A tryptophan on one of the target's helices lies beside a strand rich in valine and leucine, and together they offer a binder both a greasy surface and backbone to pair with. The target is a UspA domain-containing protein from flowering plants, and the binder is a 69-residue minibinder. All complexes here are modelled, and all binding outcomes are predicted from them, not measured.

Target sequence: MNTKAGTDECDLPCLQRKREREREREMEEQGKNEERKKVMVAIDESEFSLYAFNWALENLRETIQRSQLVVFTAQPIDFASTYAASYGAAPAQLVTSLLENHKKVALALLERAKEICAKHGIVPETVTEVGDPKVVICKAVEKHNIQLLVLGSHGRGGIQRAFLGSVSNYCVHNAKCPVLVVRKQN

Starting binder: EWTDLYFRDPNDPDYEIDITFEDDDPDGPNGTAIVRDPDGKRPVTDPADARSIYRRLLDYIRRLLLGDD

Modelled complex:
């Protein structure tokens, strides 16, 4: 019979129709997201990465809103402490505590990033990995099929290449996608 | 305040863009740029030319993420 009208919205079938419309909207949004290119912003606790992150949200806002944003942060390895523990020079519990602290900091940072993105009407995917930041950032670019990597950098302005930090310089030369480095000049 | 942008595309590794600009100028972003191409580095000190390079970079980024259309 005729099922297109959709005029009876005040009973039990009405609630089911509302849920069906919600699922249909979610499927449309998911389909769009699956076709969208991805931009990744890598952040840490530094003011330099925060500047770059905010810069991208302000100056690339429309582009980011129409694509998919990935916010990434590394959980760095304390190589010296890990190495010392493998030789018995440091307690294993100390190394475990440091690693758990890095995870806690990373998760808190990603939560803050989601709050900042929400002010711009953006819902990011958030990702964190354990490892050397420059290595895991480049691996994440490949793993998540990133089309643009955005980074902050520290250093002094006025000197070519010297203003790129070790992470940004590595990513510029090793990432499999274009890299944009954003820095506040002092 | 001044912002530095450095951009490199691995598919065009001989082409780099380094832009320095002040974005609180009432006439829009002012600054300088250094463009590296196969012939070497060339400074761009005319603000209008630097703004043009900045806009083309933003357009390039837009195309990376949104496509040619």
């Amino acid at each position: 019979m005729n099922t297109k009208a959709g005029t009876d919205e005040c009973d039990l079938p009405c609630l089911q129709r509302k849920r069906e419309r919600e699922r249909e909207r979610e499927m449309e949004e998911q389909g769009k997201n699956e076709e969208r290119k991805k931009v990744m912003v890598a952040i840490d606790e530094s003011e330099f990465s925060l500047y770059a992150f905010n810069w991208a949200l302000e100056n690339l806002r429309e582009t980011i809103q129409r694509s998919q944003l990935v916010v990434f942060t590394a959980q760095p390895i304390d190589f010296a402490s890990t190495y010392a523990a493998s030789y018995g020079a440091a307690p294993a519990q100390l190394v475990t505590s440091l690693l758990e602290n890095h995870k806690k900091v990373a998760l808190a940072l990603l939560e803050r990033a989601k709050e900042i993105c929400a002010k711009h009407g953006i819902v990011p995917e958030t990702v964190t990995e354990v490892g050397d930041p420059k290595v895991v950032i480049c691996k994440a670019v490949e793993k998540h099929n990133i089309q643009l990597l955005v980074l902050g950098s520290h250093g002094r302005g006025g000197i070519q290449r010297a203003f790129l930090g070790s992470v940004s310089n590595y990513c510029v030369h090793n990432a499999k996608c274009p890299v944009l480095v954003v820095r506040k000049q002092n | 305040e001044w912002t530095d942008l450095y951009f490199r595309d691995p598919n065009d590794p001989d082409y780099e863009i380094d832009i320095t600009f002040e974005d609180d100028d009432p006439d829009g972003p002012n600054g300088t740029a250094i463009v590296r191409d196969p012939d070497g580095k060339r400074p761009v000190t005319d603000p209008a030319d630097a703004r043009s390079i900045y806009r083309r970079l933003l357009d390039y980024i837009r195309r990376l993420l949104l496509g040619d259309d």

At the start, the binder's first strand pairs with the target strand running from V179 to Q185, while the binder's helix rests against target L60, T63 and L148. Each round changes the incumbent, the best binder so far.

What happens with E1N, D4S and Y6F, at the binder's tip and along its first strand?

Result: Predicted binding is about the same, so the starting design stays. Binder positions 1 and 4 give up salt bridges to target K184 and R183, though S4 keeps its backbone pairing and adds a hydrogen bond to target Q185. Binder F6 still packs against target V172 and V181 but leaves L164. The effects may be small, or may cancel.

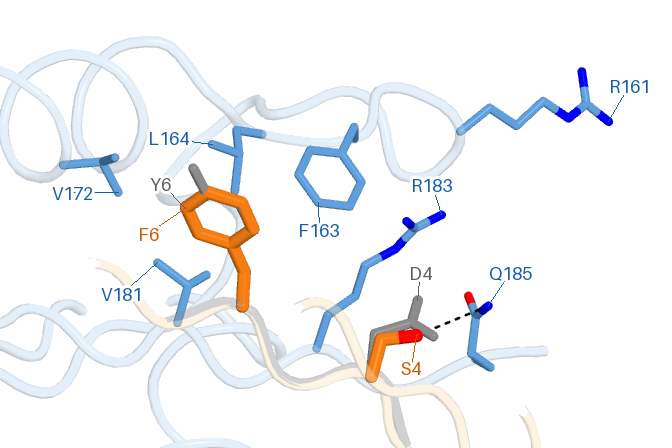
Y6F and D4S near target V172, V181, R183 and Q185, with old side chains gray, new ones orange and target residues blue. Only one of the repeated predictions is pictured each time, with dashes for its possible hydrogen bonds; the description keeps to bonds found in a majority of the models.

How does the binder respond to F21E in its second strand, with Y54D and L65Q in its helix?

Result: The trio is predicted to diminish binding sharply and is dropped. Binder F21 and Y54 lose their light contact with target W55. Where L65 lay against target K37, V39, T63 and L148, glutamine retains only T63. Replacing hydrophobic side chains with polar ones probably weakens the packing and perhaps the binder's fold, but no single change can be blamed.

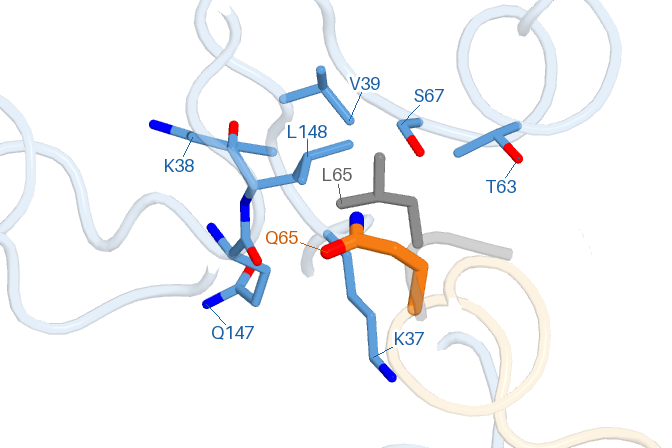
L65Q beside target K37, V39, T63 and L148.

What about E1N and Y6F again, this time with T3I in the first strand?

Result: This set is predicted to boost binding and becomes the incumbent. Binder I3 packs against target Y51, to which threonine made a hydrogen bond. N1 touches target K184 without a salt bridge, and F6 meets target F163 in place of L164 as the binder shifts. Comparison with the first round hints that a hydrophobic position 3 helps, but D4 is also retained here, so the credit stays shared.

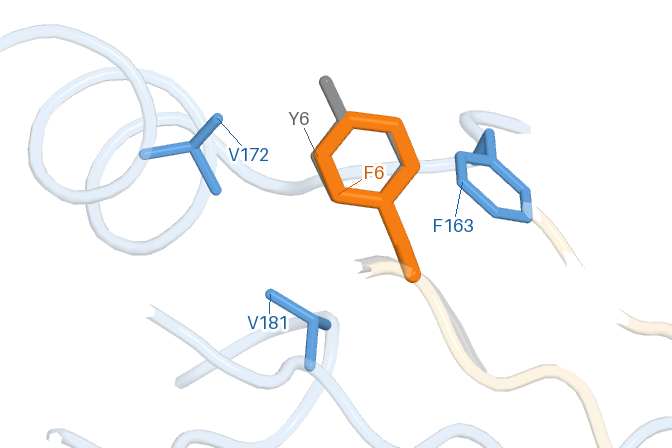
Y6F among target F163, V172 and V181.

What follows from Y15K in a loop, V44F in the fourth strand and I53A in the helix?

Result: Together they are predicted to diminish binding, and none is kept. Binder Y15 rested on target C14, whereas lysine finds no lasting partner. Positions 44 and 53 make no steady target contact before or after, so any effect of theirs may act through the fold. The binder also moves, and its N1 leaves target K184.

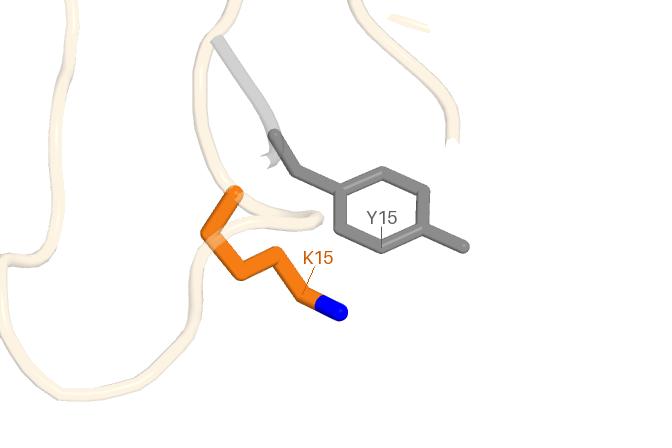
Y15K, with no target residue close enough to be drawn.

Does shortening a helix side chain with L57V matter?

Result: Binding is predicted to be essentially unchanged, and L57 stays. The binder's leucine only grazes target L180, and valine loses that touch as the binder shifts. So marginal a contact apparently contributes little.

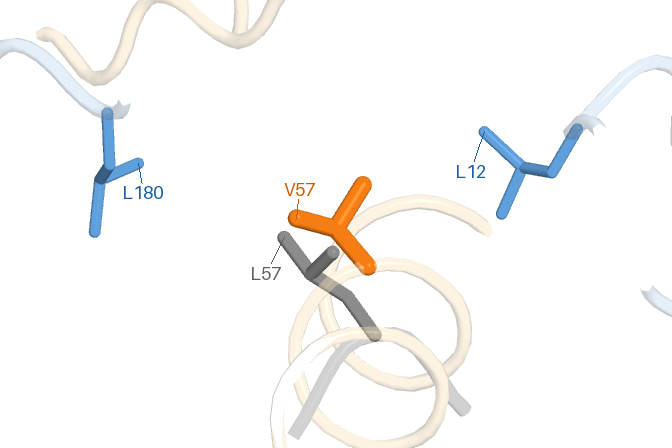
L57V near target L12 and L180.

And V35A, in the binder's third strand?

Result: Alanine is predicted to diminish binding, so valine remains. Neither holds a steady target contact in this comparison, and the contacts do not explain the loss. Valine generally suits strands better than alanine, so the shift in the binder's position may reflect a less well supported sheet.

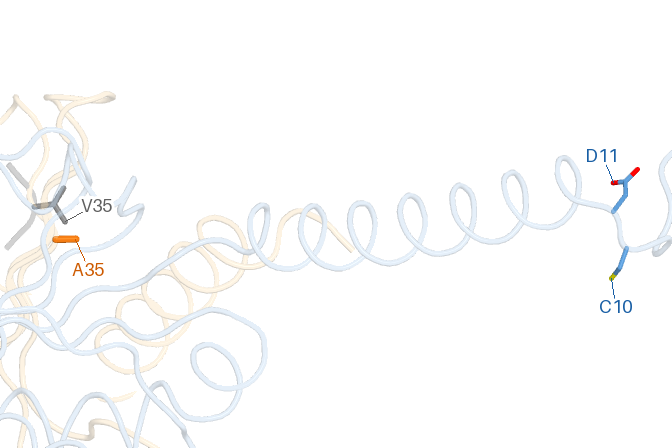
V35A near target C10 and D11.

What if F7G removes a side chain from the first strand?

Result: A large drop in binding is predicted, and the change is discarded. Binder F7 covers target P178 and L180, while glycine makes no lasting contact and the binder docks differently. Losing the ring and loosening the backbone plausibly removes an anchor of the paired strand.

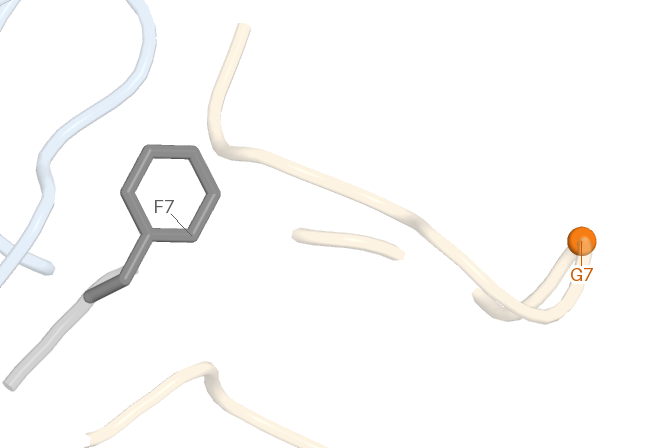
F7G, with no target residue near enough to be shown.

How does a larger residue fare at the end of the helix, with L66F?

Result: The change is predicted to diminish binding and is not kept. Binder F66 retains leucine's contacts with target T63 and R66 and adds S67. Its neighbour L65, however, trades target L148 for Q147. The ring may gain only polar surface while disturbing the helix's fit.

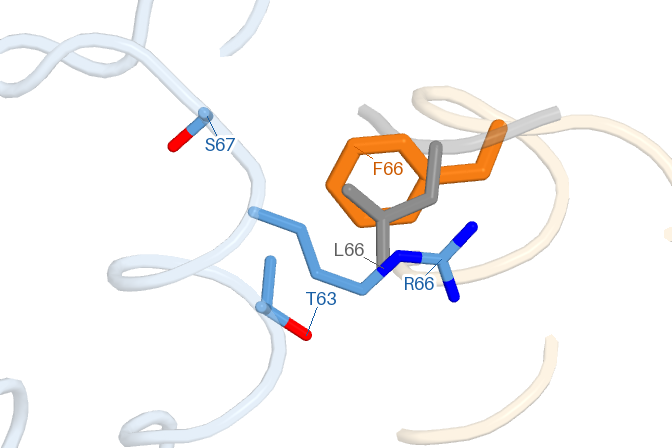
L66F against target T63, R66 and S67.

What does R8P do at the end of the first strand?

Result: Proline is predicted to diminish binding severely, so arginine stays. Binder R8 pairs backbone to backbone with target V179 and also hydrogen-bonds to the backbone of target V172. Proline, which has no amide hydrogen to donate, loses these bonds and merely touches V172. The binder's following loop loses contacts with target K176 and P178, consistent with the pairing fraying at this end.

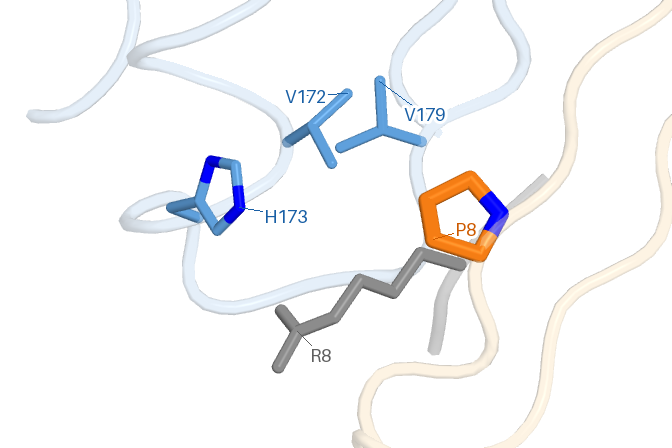
R8P beside target V172, H173 and V179.

Is anything different with L65I in the helix?

Result: Predicted binding holds about level, and the incumbent keeps leucine. Binder I65 still packs against target V39 and T63, touching Q147 in place of K37 and L148. This patch seems to accept either aliphatic shape. Leaving L148 is not always costly, then, and cannot by itself explain the L66F result.

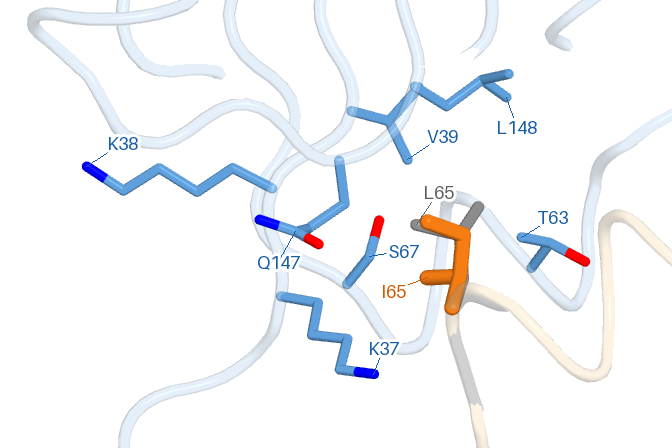
L65I among target V39, T63, Q147 and L148.

What comes of removing a first-strand charge with D4N?

Result: Little difference in binding is predicted, and D4 stays. Binder N4 gives up the salt bridge to target R183 and the hydrogen bond to Q185, but keeps its backbone pairing with R183 and its contact with F163. The backbone probably matters more here than the charge.

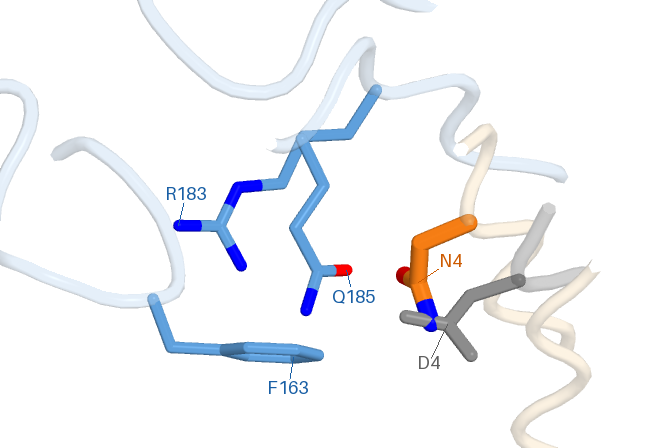
D4N near target F163, R183 and Q185.

How do F6I and F7L in the first strand fare alongside I53V in the helix?

Result: The combination is predicted to diminish binding greatly and is set aside. Binder I6 keeps its backbone pairing and touches target F163, but loses the ring's packing on V172 and V181. Binder L7 holds target L180 and lets go of P178. Position 53 has no steady target contact either way. Thinner packing along the strand is a likely cause, though this round cannot separate the changes.

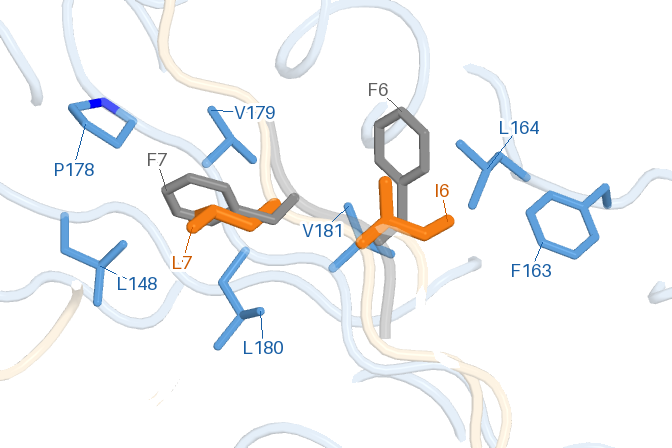
F6I and F7L beside target F163, P178, L180 and V181.

What happens when G67K adds a side chain just past the helix?

Result: Lysine is predicted to diminish binding, so glycine is retained. Binder K67 reaches target E35, where glycine had no steady contact, but the binder shifts and its L65 leaves target K37. Glycine can adopt backbone angles that help end a helix, and these may be worth more than the new contact.

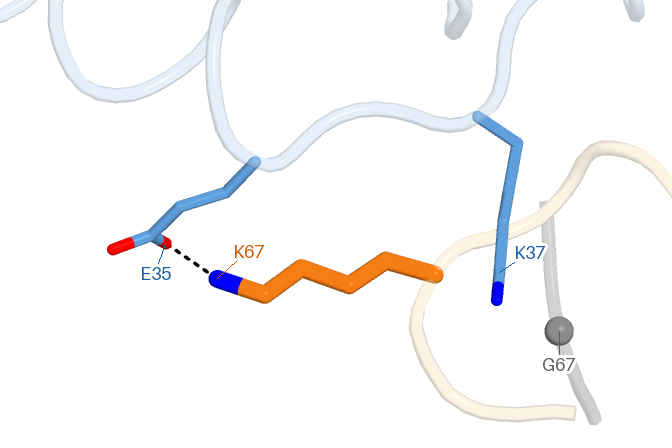
G67K near target E35 and K37.

What does F7L do by itself?

Result: On its own it is predicted to diminish binding, and F7 stays. Binder L7 again keeps target L180 but loses P178, and the binder moves. The penalty is milder than with glycine, suggesting that leucine partly replaces the ring. It is also milder than with F6I and I53V added, so one or both of those probably carries a further cost.

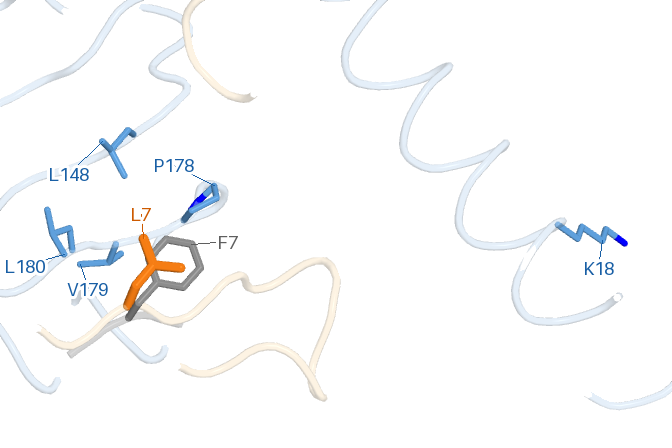
F7L near target P178, V179 and L180.

And L5F, in the middle of the first strand?

Result: Phenylalanine is predicted to boost binding, and this design becomes the incumbent. Binder L5 touched target W55 and V182, and F5 also reaches L180. Elsewhere, binder F6 gains target L164, F7 gains V179 and D18 forms a salt bridge with R183, while N1 and D4 lose packing on K184 and Q185. The larger ring probably fills the hydrophobic space beside the tryptophan more completely.

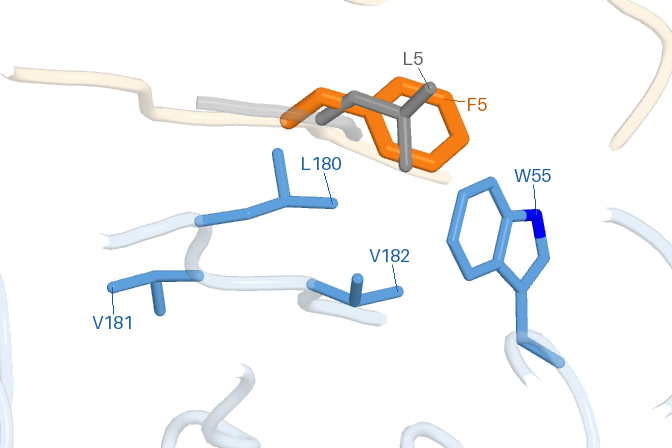
L5F among target W55, L180 and V182.

What is the effect of D4S and F5L in the first strand, with T20D in the second?

Result: These changes are predicted to diminish binding and are not carried forward. Binder S4 swaps the salt bridge to target R183 for a hydrogen bond, and D20 loses threonine's hydrogen bond to target R161. Binder L5 still touches target W55, L180 and V182, so any advantage of the ring presumably lies in how closely it fits. The binder shifts, losing contacts from its D24, I34 and L58. The reversal at position 5 may contribute, but it is not isolated.

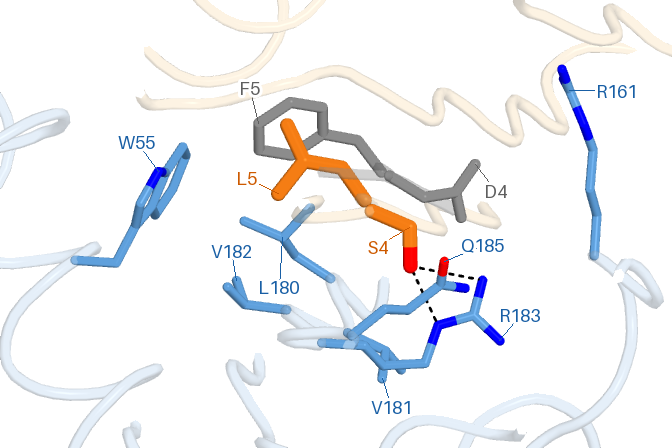
D4S and F5L near target W55, L180, V182 and R183.

How about I3T and F6R in the first strand, with L64M in the helix?

Result: The set is predicted to diminish binding, leaving the incumbent in place. Binder T3 hydrogen-bonds to target Y51 but loses V182. R6 keeps its backbone pairing, yet exchanges packing on target L164 and V172 for a hydrogen bond to N169. M64 adds target L148 to its contact with P178. Binder D18, T20 and D24 also lose polar links to the target. The new hydrogen bonds seem not to repay these losses, though the changes act together.

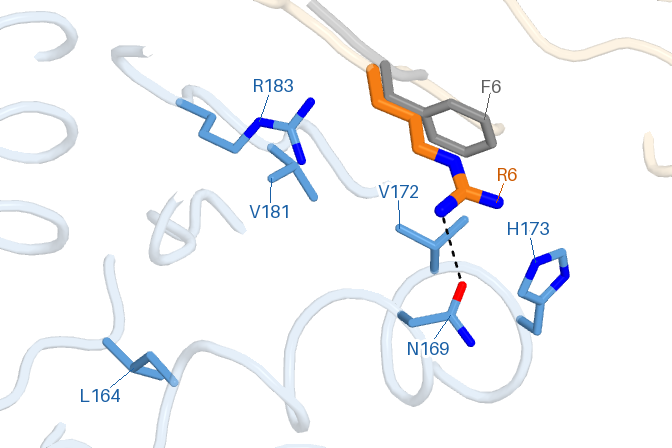
F6R near target L164, N169, V172 and V181.

Does reversing a helix charge with R63D make a difference?

Result: Predicted binding is much the same, so R63 stays. The binder's arginine has no steady target contact, while aspartate touches target K18. The charges are complementary, but this peripheral contact appears to add little.

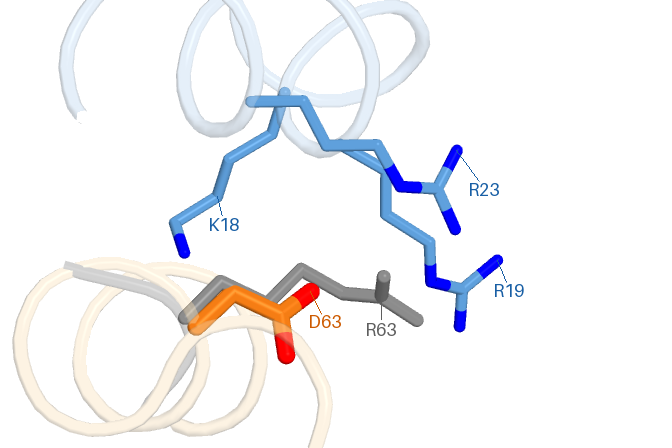
R63D near target K18, R19 and R23.

The best design overall carries E1N, T3I, L5F and Y6F. It is predicted to bind better than the starting design, and its modelled interface is a confident one.

Final binder: NWIDFFFRDPNDPDYEIDITFEDDDPDGPNGTAIVRDPDGKRPVTDPADARSIYRRLLDYIRRLLLGDD

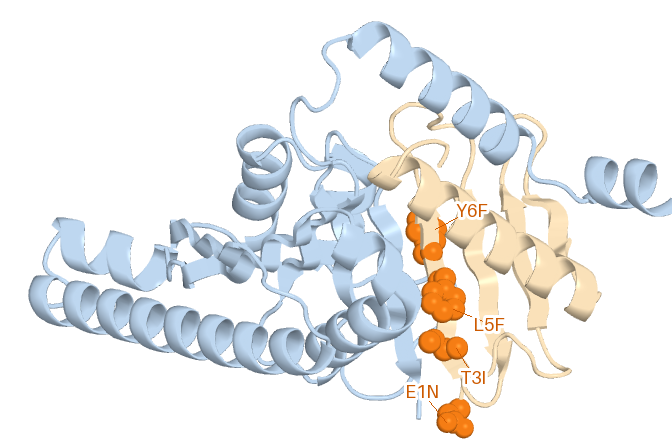
The whole final complex, with the target pale blue, the binder pale orange and the side chains that differ from the start as orange spheres.

What does this target want from a binder? The predictions favor a strand whose backbone, at binder positions 2, 4, 6 and 8, pairs with target Q185, R183, V181 and V179, and which carries large hydrophobic side chains. Phenylalanine is favored over leucine at position 5, against target W55, L180 and V182, and at position 7, over target P178 and L180. An aromatic residue at 6 near target V172 and isoleucine at 3 against target Y51 also appear suitable, though that evidence comes from combined changes. Position 4 can do without its charge.

Along the binder's helix, the predictions favor leucine or isoleucine at 65, against target V39 and T63, followed by leucine at 66 and glycine at 67. They also favor keeping valine at 35 in the sheet. They argue against proline at 8, a smaller side chain at 7 and, less certainly, polar replacements for the hydrophobic contact residues. Extra contacts at the rim bring no predicted gain in these rounds, and the models chiefly reward close packing along the paired strand.